Reading nanobody edits against a DUF4259 protein

The target is a DUF4259 domain-containing protein from an unclassified Nocardiopsis; the sequence used here may be just one domain of it.

Target: MGTWGAGVFENDTAEDLLEALAPMDSGGRERLLVSVLAPAGSVDPAEALAGVALVAVGISGNPVFSGAEDHPGMENWFRRDSLVGICGIALRVLQVMENESHQYWNGWIDEDDKAEALVDVARMKSMLSGG

The binder is a 125-residue nanobody, numbered sequentially along its chain rather than by an antibody scheme.

Starting design: EVQLVESGGGLVEAGGSLRLSCVASGLTFSSYNMAWFRQVPGQEREFVSHISHKGRNKYYADSVKGRFTISRDNAKNAMYLQMNELKPDDTAVYYCAASSLSNPPRVDPENYDFWGQGTQVTVSS

The two are predicted to dock like this:
């Protein structure tokens, strides 16, 4: 059982991304977010999911994920026209990641943590799909 | 060159305690997630415990929950495993492992980039 939580922002990798983004200007934030969502095989899945969550937060205006409260205003970190332009990329990352046969879901130690993580994936999908 | 060096193993009576250490060099330790694995001859390496690179996420195999505690000290480039209430079934070679891959932890050894040479723990009945 993890000692933090298993939500999309509840890990050191996601927090490193949030801490890097917070002091950047909008151009820097956009470049980093795009790189995190790139389809290269070397991109860390936890970092990619955090990037998708940021798109979802920015599109919906709703920073619903646990841990977002440590970075107030994250729903405004990106310009909306920039987010619309990358929403398709974020959805493709989710399509890959929501498949439970993806390596990311193999070998989870705690099934309750895995279930919590999958709830956040479903939430992101709904937020990006207009639902 | 990356090196992970385990220490603190030994012979202990059932019910006793040991504290393992893993000291790292040749890497930026605070950027790596760390794990303990163990291996009995003729068996595959078995996941024991994992700690995220800042230490906020800690994970344990069901067989050691409540008895083992993982910790790290990034200023000393070190990771620790406090093992209490030891059982003969805990007898194994214990390995320190490092991964730059994210949380959540992985039970599969193939997801770890660097390994120590191991330290023997023997629990007598």
């Amino acid at each position: 059982m993890g000692t933090w939580g298993a939500g999309v922002f509840e890990n050191d990798t996601a927090e490193d991304l949030l801490e890097a983004l917070a002091p950047m200007d909008s151009g820097g934030r956009e470049r980093l977010l795009v790189s995190v969502l790139a389809p290269a095989g070397s991109v860390d899945p936890a970092e990619a999911l955090a990037g998708v969550a940021l798109v979802a937060v920015g599109i919906s205006g709703n920073p619903v994920f646990s841990g977002a409260e440590d970075h107030p205003g994250m729903e405004n970190w990106f310009r909306r026209d920039s987010l619309v332009g990358i929403c398709g990329i974020a959805l493709r990352v989710l399509q890959v990641m929501e498949n439970e046969s993806h390596q990311y879901w193999n070998g989870w130690i705690d099934e309750d943590d895995k279930a919590e993580a999958l709830v956040d994936v479903a939430r992101m999908k709904s937020m990006l799909s207009g639902g | 060159e990356v090196q992970l060096v385990e220490s603190g193993g030994g012979l202990v009576e059932a019910g006793g305690s040991l504290r393992l250490s893993c000291v790292a060099s040749g890497l930026t330790f605070s950027s790596y997630n760390m794990a303990w694995f163990r291996q009995v001859p003729g068996q595959e390496r078995e996941f024991v415990s994992h700690i995220s690179h800042k230490g906020r996420n800690k994970y344990y195999a069901d067989s050691v929950k409540g008895r083992f505690t993982i910790s790290r000290d990034n200023a000393k480039n070190a990771m620790y495993l406090q093992m209490n209430e030891l059982k003969p079934d805990d007898t194994a070679v214990y390995y320190c492992a490092a991964s730059s891959l994210s949380n959540p932890p992985r039970v599969d050894p193939e997801n770890y980039d660097f390994w120590g040479q191991g330290t023997q723990v023997t629990v007598s009945s």

The target's site combines loops and helices, mainly between Met1 and Glu19 and between Gln103 and Asp113, with a smaller patch at Val43 to Pro45. Nothing here is measured: all structures and binding effects are computational predictions.

Each candidate is made from the best design so far, called the reference, and compared with it. Edits always refer to the binder, here to its CDR2 and CDR3 loops. The first reference is the starting design, which has no reliable placement on the target.

1. Would Arg56→Lys, in CDR2, make a stronger or a weaker candidate for binding the target? Result: Neither; the prediction is about the same. The edit exchanges one long, positive side chain for another. Neither design settles into a dependable pose, so there are no contacts to compare. The reference stays.

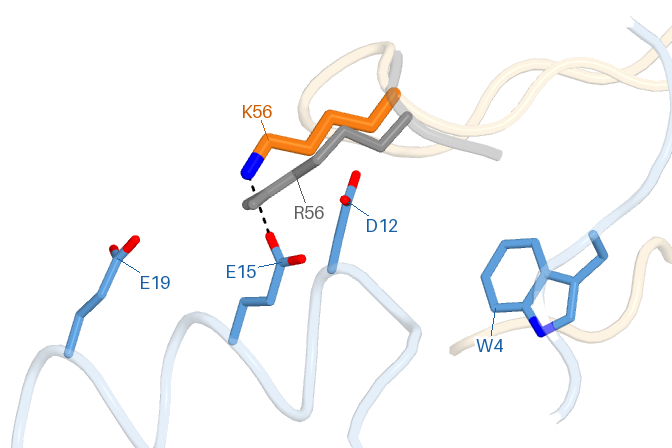
Arg56→Lys with target Trp4, Asp12, Glu15 and Glu19; in the close-ups, the old side chain is gray, the new one orange and the target's residues blue. Here and below, any dashes link polar atoms that lie close in one sampled model; the text counts only contacts that most of the models share.

2. Would Lys54→Arg + Arg106→Ser, in CDR2 and CDR3 respectively, bind less well than the reference? Result: No, it is predicted to bind better. A previously uncertain complex now has a defined interface. The binder's Arg54 lies against target Asp12 and Glu15, forms a hydrogen bond to Asp12 that involves backbone, and makes salt bridges with Asp16 and Glu19. Arginine's broad, positive tip can engage several carboxylates, which plausibly suits this acidic helix. The binder's Ser106 only grazes target Gly107. Since the edits arrive together, neither can take the credit alone. Both enter the new reference.

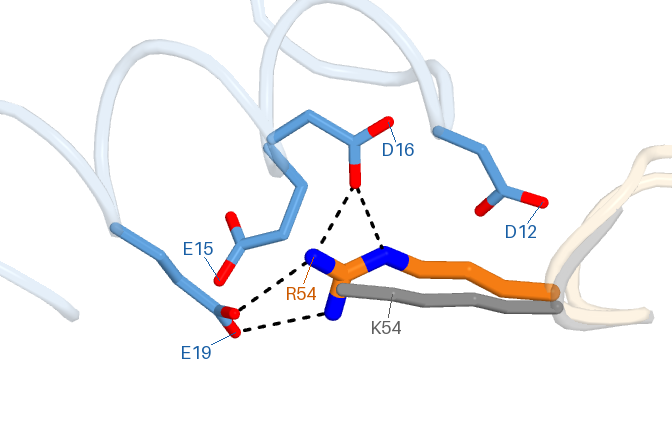
Lys54→Arg with target Asp12, Glu15, Asp16 and Glu19.

3. If we swap in Asn57→Arg, in CDR2, does the binder hold the target any differently? Result: Yes, it is predicted to lose some hold. The binder's Asn57 rests against target Trp4, whereas with arginine the pose becomes uncertain. The longer side chain may not fit there, however attractive a positive charge looks near an acidic surface. The reference keeps Asn57.

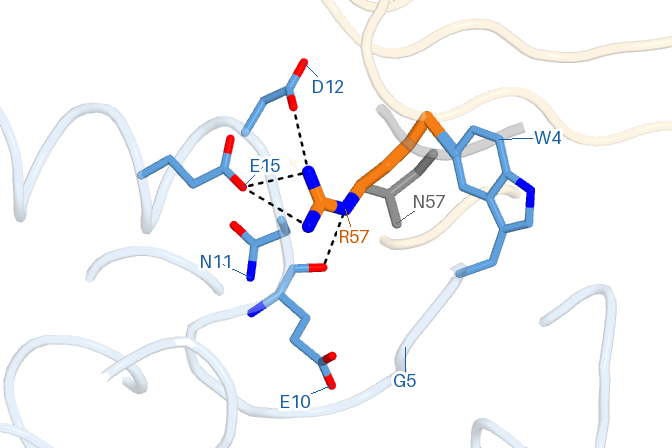
Asn57→Arg with target Trp4, Gly5, Glu10, Asn11, Asp12 and Glu15.

4. Does Pro104→Asp, in CDR3, push affinity up or down? Result: Far down, in the prediction. The binder's Pro104 nestles against two aromatic target residues, Tyr104 and Trp108, and the aspartate candidate cannot be placed with confidence. A likely difficulty is putting a carboxylate, which needs water or polar partners, beside those rings. The edit is dropped.

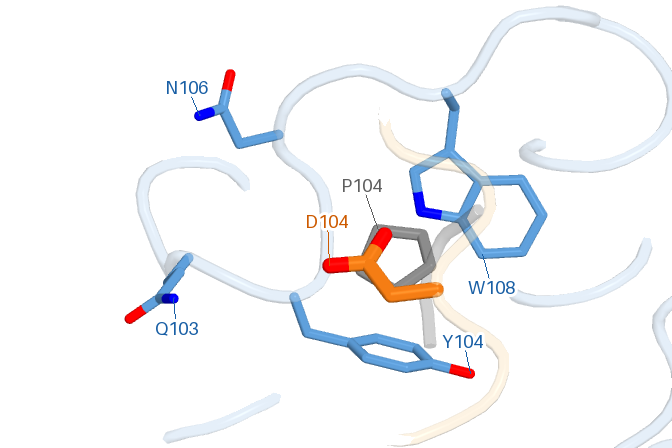
Pro104→Asp with target Gln103, Tyr104, Asn106 and Trp108.

5. Would Asn57→Ala + Ser102→Ile, in CDR2 and CDR3 respectively, make a stronger or a weaker candidate? Result: Much weaker, by computation. In the reference, the binder's Asn57 touches target Trp4, while its Ser102 sits against target Thr13 and hydrogen-bonds to Thr13 and Asp44. The candidate has no dependable pose. Both edits remove polar groups, and isoleucine adds branched bulk where a small hydroxyl fits. Either or both could be responsible, and neither is kept.

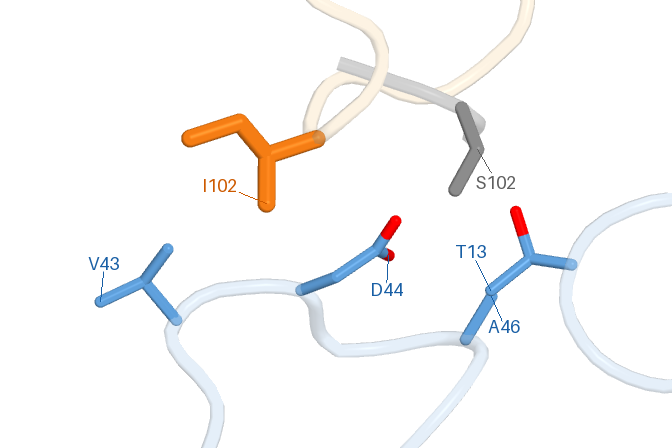
Ser102→Ile, laid onto the earlier design's pose, with target Thr13, Val43, Asp44 and Ala46.

6. Would Arg56→Gly, in CDR2, bind less well than the reference? Result: Yes, less well, the prediction says. The binder's Arg56 leans on target Trp4. Glycine offers no side chain to do this and also makes the loop more flexible; either change could explain why the placement becomes unreliable. Arg56 stays.

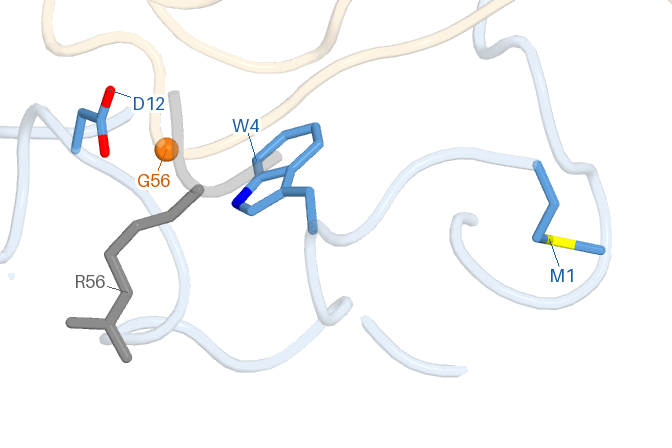
Arg56→Gly with target Met1, Trp4 and Asp12.

7. If we swap in Arg56→Trp, in CDR2, does the hold on the target change? Result: Yes, the modelled hold is far weaker. Tryptophan might seem a natural partner for target Trp4, which the binder's Arg56 touches, but no trustworthy pose emerges. With glycine also unfavorable and lysine neutral, the position may prefer a long, flexible, positive side chain, although lysine was tried only before there was a defined pose. The reference is unchanged.

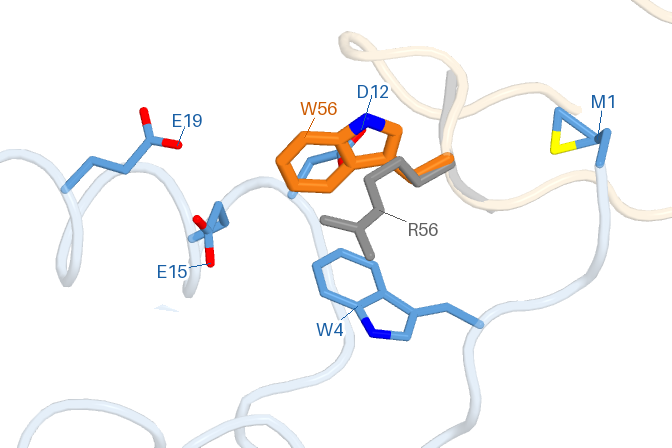
Arg56→Trp, laid onto the earlier design's pose, with target Met1, Trp4, Asp12, Glu15 and Glu19.

8. Which way does Tyr59→Leu, in CDR2, move affinity? Result: Sharply down, as computed. The binder's Tyr59 lies against target Ile109, and with leucine the complex loses its defined arrangement. Leucine is a reasonable partner for isoleucine in general, so hydrophobic character alone seems insufficient. Tyrosine's flat ring, reach or hydroxyl may matter. Tyr59 is retained.

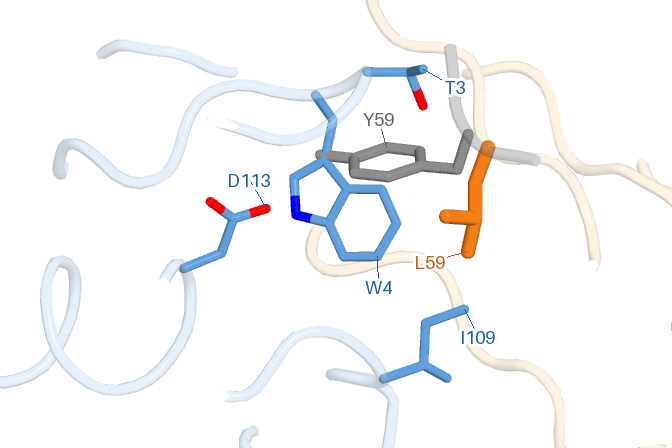
Tyr59→Leu with target Thr3, Trp4, Ile109 and Asp113.

9. Would Asp108→Leu, in CDR3, make a stronger or a weaker candidate? Result: Stronger, the prediction suggests. The binder's Asp108 has no consistent contact with the target, while Leu108 settles against target Asn106 and Gly107. Next door, the binder's Val107 gains a backbone-to-backbone hydrogen bond with target Gly107. Leucine probably helps the two loops lie together, and removing a negative charge may also help against an acidic target. This candidate becomes the reference.

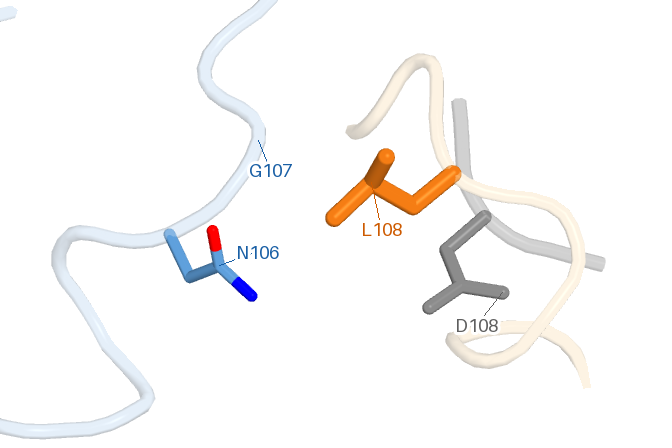
Asp108→Leu with target Asn106 and Gly107.

10. Would Ser52→Lys, in CDR2, bind less well than the reference? Result: Yes, far less well in the prediction. The binder's Ser52 sits against target Asp12 and hydrogen-bonds to it. Lysine could pair with an aspartate in principle, yet this candidate finds no reliable placement. A gap that serine spans is probably too short to accommodate lysine. The edit is discarded.

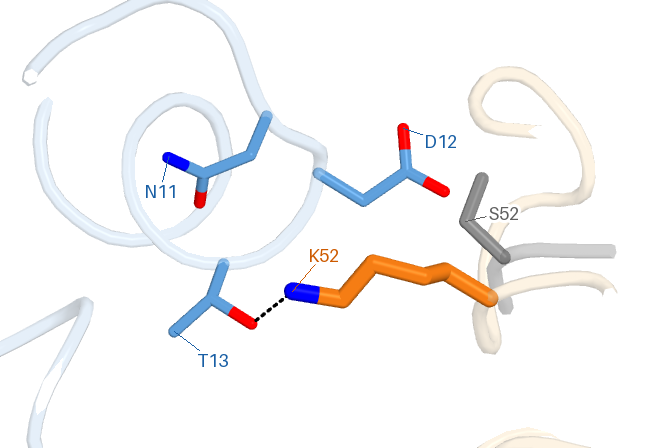
Ser52→Lys with target Asn11, Asp12 and Thr13.

11. If we swap in Val107→Lys, in CDR3, does the binder hold on any differently? Result: Yes, it is predicted to hold on far better. The binder's Val107 touches target Gly107 and Ile109. Lysine keeps the Ile109 contact and the backbone hydrogen bond with Gly107, though it no longer rests against that glycine. The gains appear elsewhere: the binder's Asn57 hydrogen-bonds to the backbone of target Trp4, and its Pro105 forms a backbone-to-backbone bond with target Ile109. Lysine shows no salt bridge, so its own contacts do not explain the large gain; the whole interface may seat better. Lys107 joins the reference.

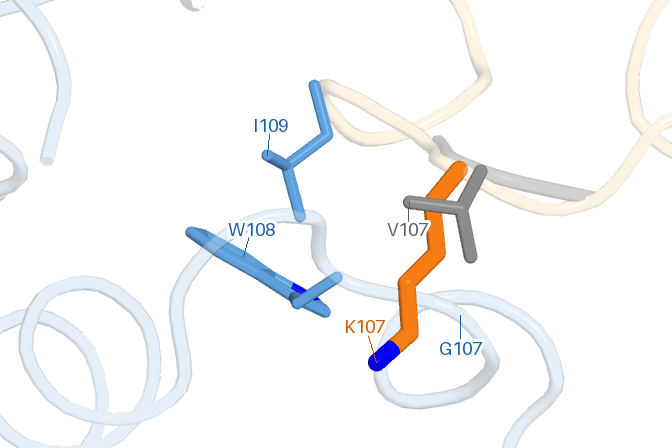
Val107→Lys with target Gly107, Trp108 and Ile109.

12. Does Tyr59→Val + Ser106→Gly, in CDR2 and CDR3 respectively, push affinity up or down? Result: Well down, a large predicted loss. In the reference, the binder's Tyr59 touches target Met1, Gly2 and Ile109, and its Ser106 hydrogen-bonds to the backbone of target Gly107. The candidate, lacking both the ring and the serine hydroxyl, has no secure pose. This agrees with the leucine result at position 59, but the two edits' effects cannot be separated. Neither is carried forward.

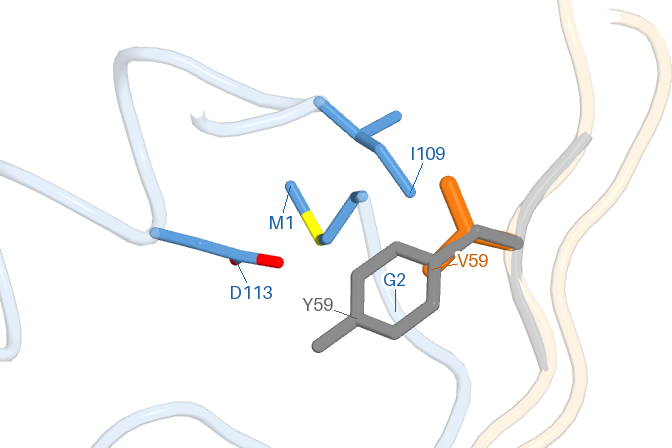
Tyr59→Val, laid onto the earlier design's pose, with target Met1, Gly2, Ile109 and Asp113.

13. Would Asn57→Arg, in CDR2 of the present reference, make a stronger or a weaker candidate? Result: Weaker, again, in the prediction. Here the binder's Asn57 lies against target Trp4 and hydrogen-bonds to the backbone of target Thr3, Trp4, Gly5 and Glu10. Arginine merely brushes target Trp4, Glu10 and Asn11, and the binder's Arg56 and Lys58 lose their backbone hydrogen bonds with target Thr3. Asparagine's short amide both donates and accepts hydrogen bonds, and seems to fit this loop in a way arginine cannot. Asn57 stays.

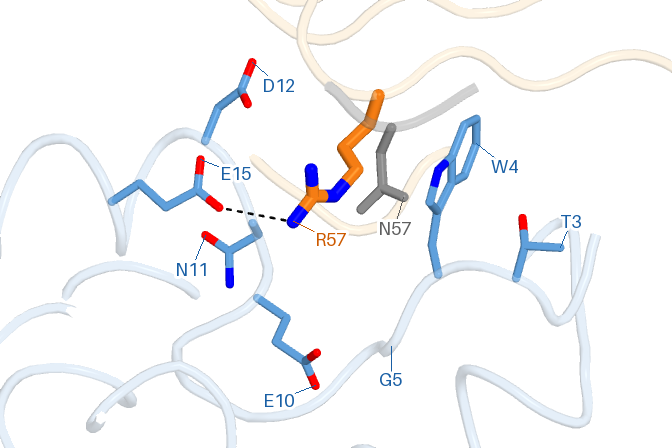
Asn57→Arg with target Thr3, Trp4, Gly5, Glu10, Asn11, Asp12 and Glu15.

14. Would Pro104→Gly, in CDR3, bind less well than the reference? Result: No, it is expected to bind better. The binder gives up proline's contacts with target Tyr104 and Trp108, and its Gly104 instead makes a backbone-to-backbone hydrogen bond with that tyrosine. Elsewhere, the binder's Tyr59 gains a hydrogen bond to target Asp113, while its Ser52 no longer presses against target Asp12. Glycine has a backbone NH, which proline lacks. So does aspartate, which fared poorly in an earlier reference, so the benefit probably also depends on glycine's flexibility and lack of a side chain. This candidate becomes the reference.

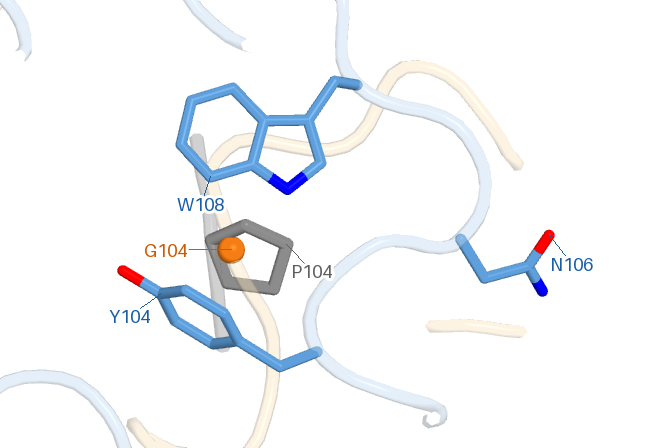
Pro104→Gly with target Tyr104, Asn106 and Trp108.

15. If we swap in Tyr59→Ser, in CDR2, does the binder's hold change? Result: Yes, it loses much of its predicted hold. The binder's Tyr59 lies against target Ile109 and Asp110 and hydrogen-bonds to Asp113; serine keeps only the Ile109 contact. The binder's Ser52 regains its close contact with target Asp12, but its Asn57 leaves target Trp4, and its Arg56 and Lys58 lose backbone hydrogen bonds to target Thr3. Taken with leucine and valine, this suggests that the position needs tyrosine's ring and reach, with a hydroxyl alone being insufficient. The reference stands.

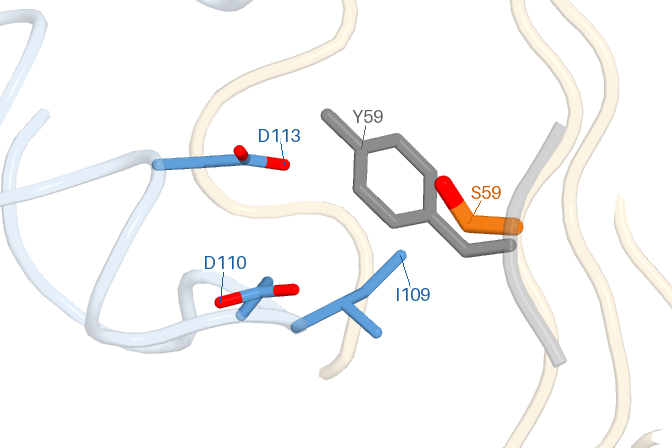
Tyr59→Ser with target Ile109, Asp110 and Asp113.

The best design overall is candidate 14, carrying Lys54→Arg + Pro104→Gly + Arg106→Ser + Val107→Lys + Asp108→Leu. It is predicted to bind far better than the starting design, and its interface is modelled with confidence.

Final design: EVQLVESGGGLVEAGGSLRLSCVASGLTFSSYNMAWFRQVPGQEREFVSHISHRGRNKYYADSVKGRFTISRDNAKNAMYLQMNELKPDDTAVYYCAASSLSNGPSKLPENYDFWGQGTQVTVSS

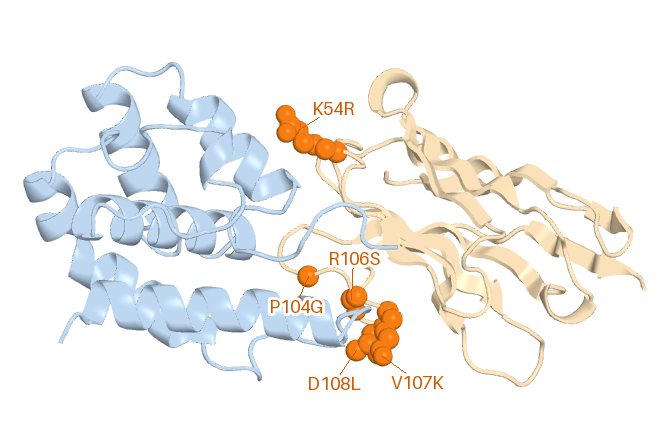
The whole final complex, with the target pale blue, the binder pale orange and the side chains that differ from the start as orange spheres.

What, then, does this target want? At its acidic helix, the predictions favor well-placed positive charge and short polar side chains. In the final model, the binder's Arg54 forms salt bridges with target Glu15, Asp16 and Glu19, and its Arg56 with Glu15. Its Ser52 and His53 hydrogen-bond to target Asp12 and Asp16, respectively. Beside target Trp4, the favored binder residues are the long Arg56 and the compact Asn57.

Around target Ile109, the predictions favor aromatic cover from the binder's Phe47, His50 and Tyr59, with the tyrosine also reaching target Asp113. Along the target's stretch from Tyr104 to Ile109, they favor a CDR3 that pairs with the backbone: flexible Gly104, Pro105 against target Trp108, small polar Ser106, long Lys107 and hydrophobic Leu108. Of these binder residues, Pro105 was never varied and Ser106 was never tested alone; Phe47, His50 and His53 were also left untested.

The predictions argue against long positive side chains at binder positions 52 and 57, glycine or tryptophan at 56, aspartate at 104 or 108, and smaller replacements for Tyr59. Positive charge appears useful only where the side chain fits and leaves the backbone hydrogen bonds intact.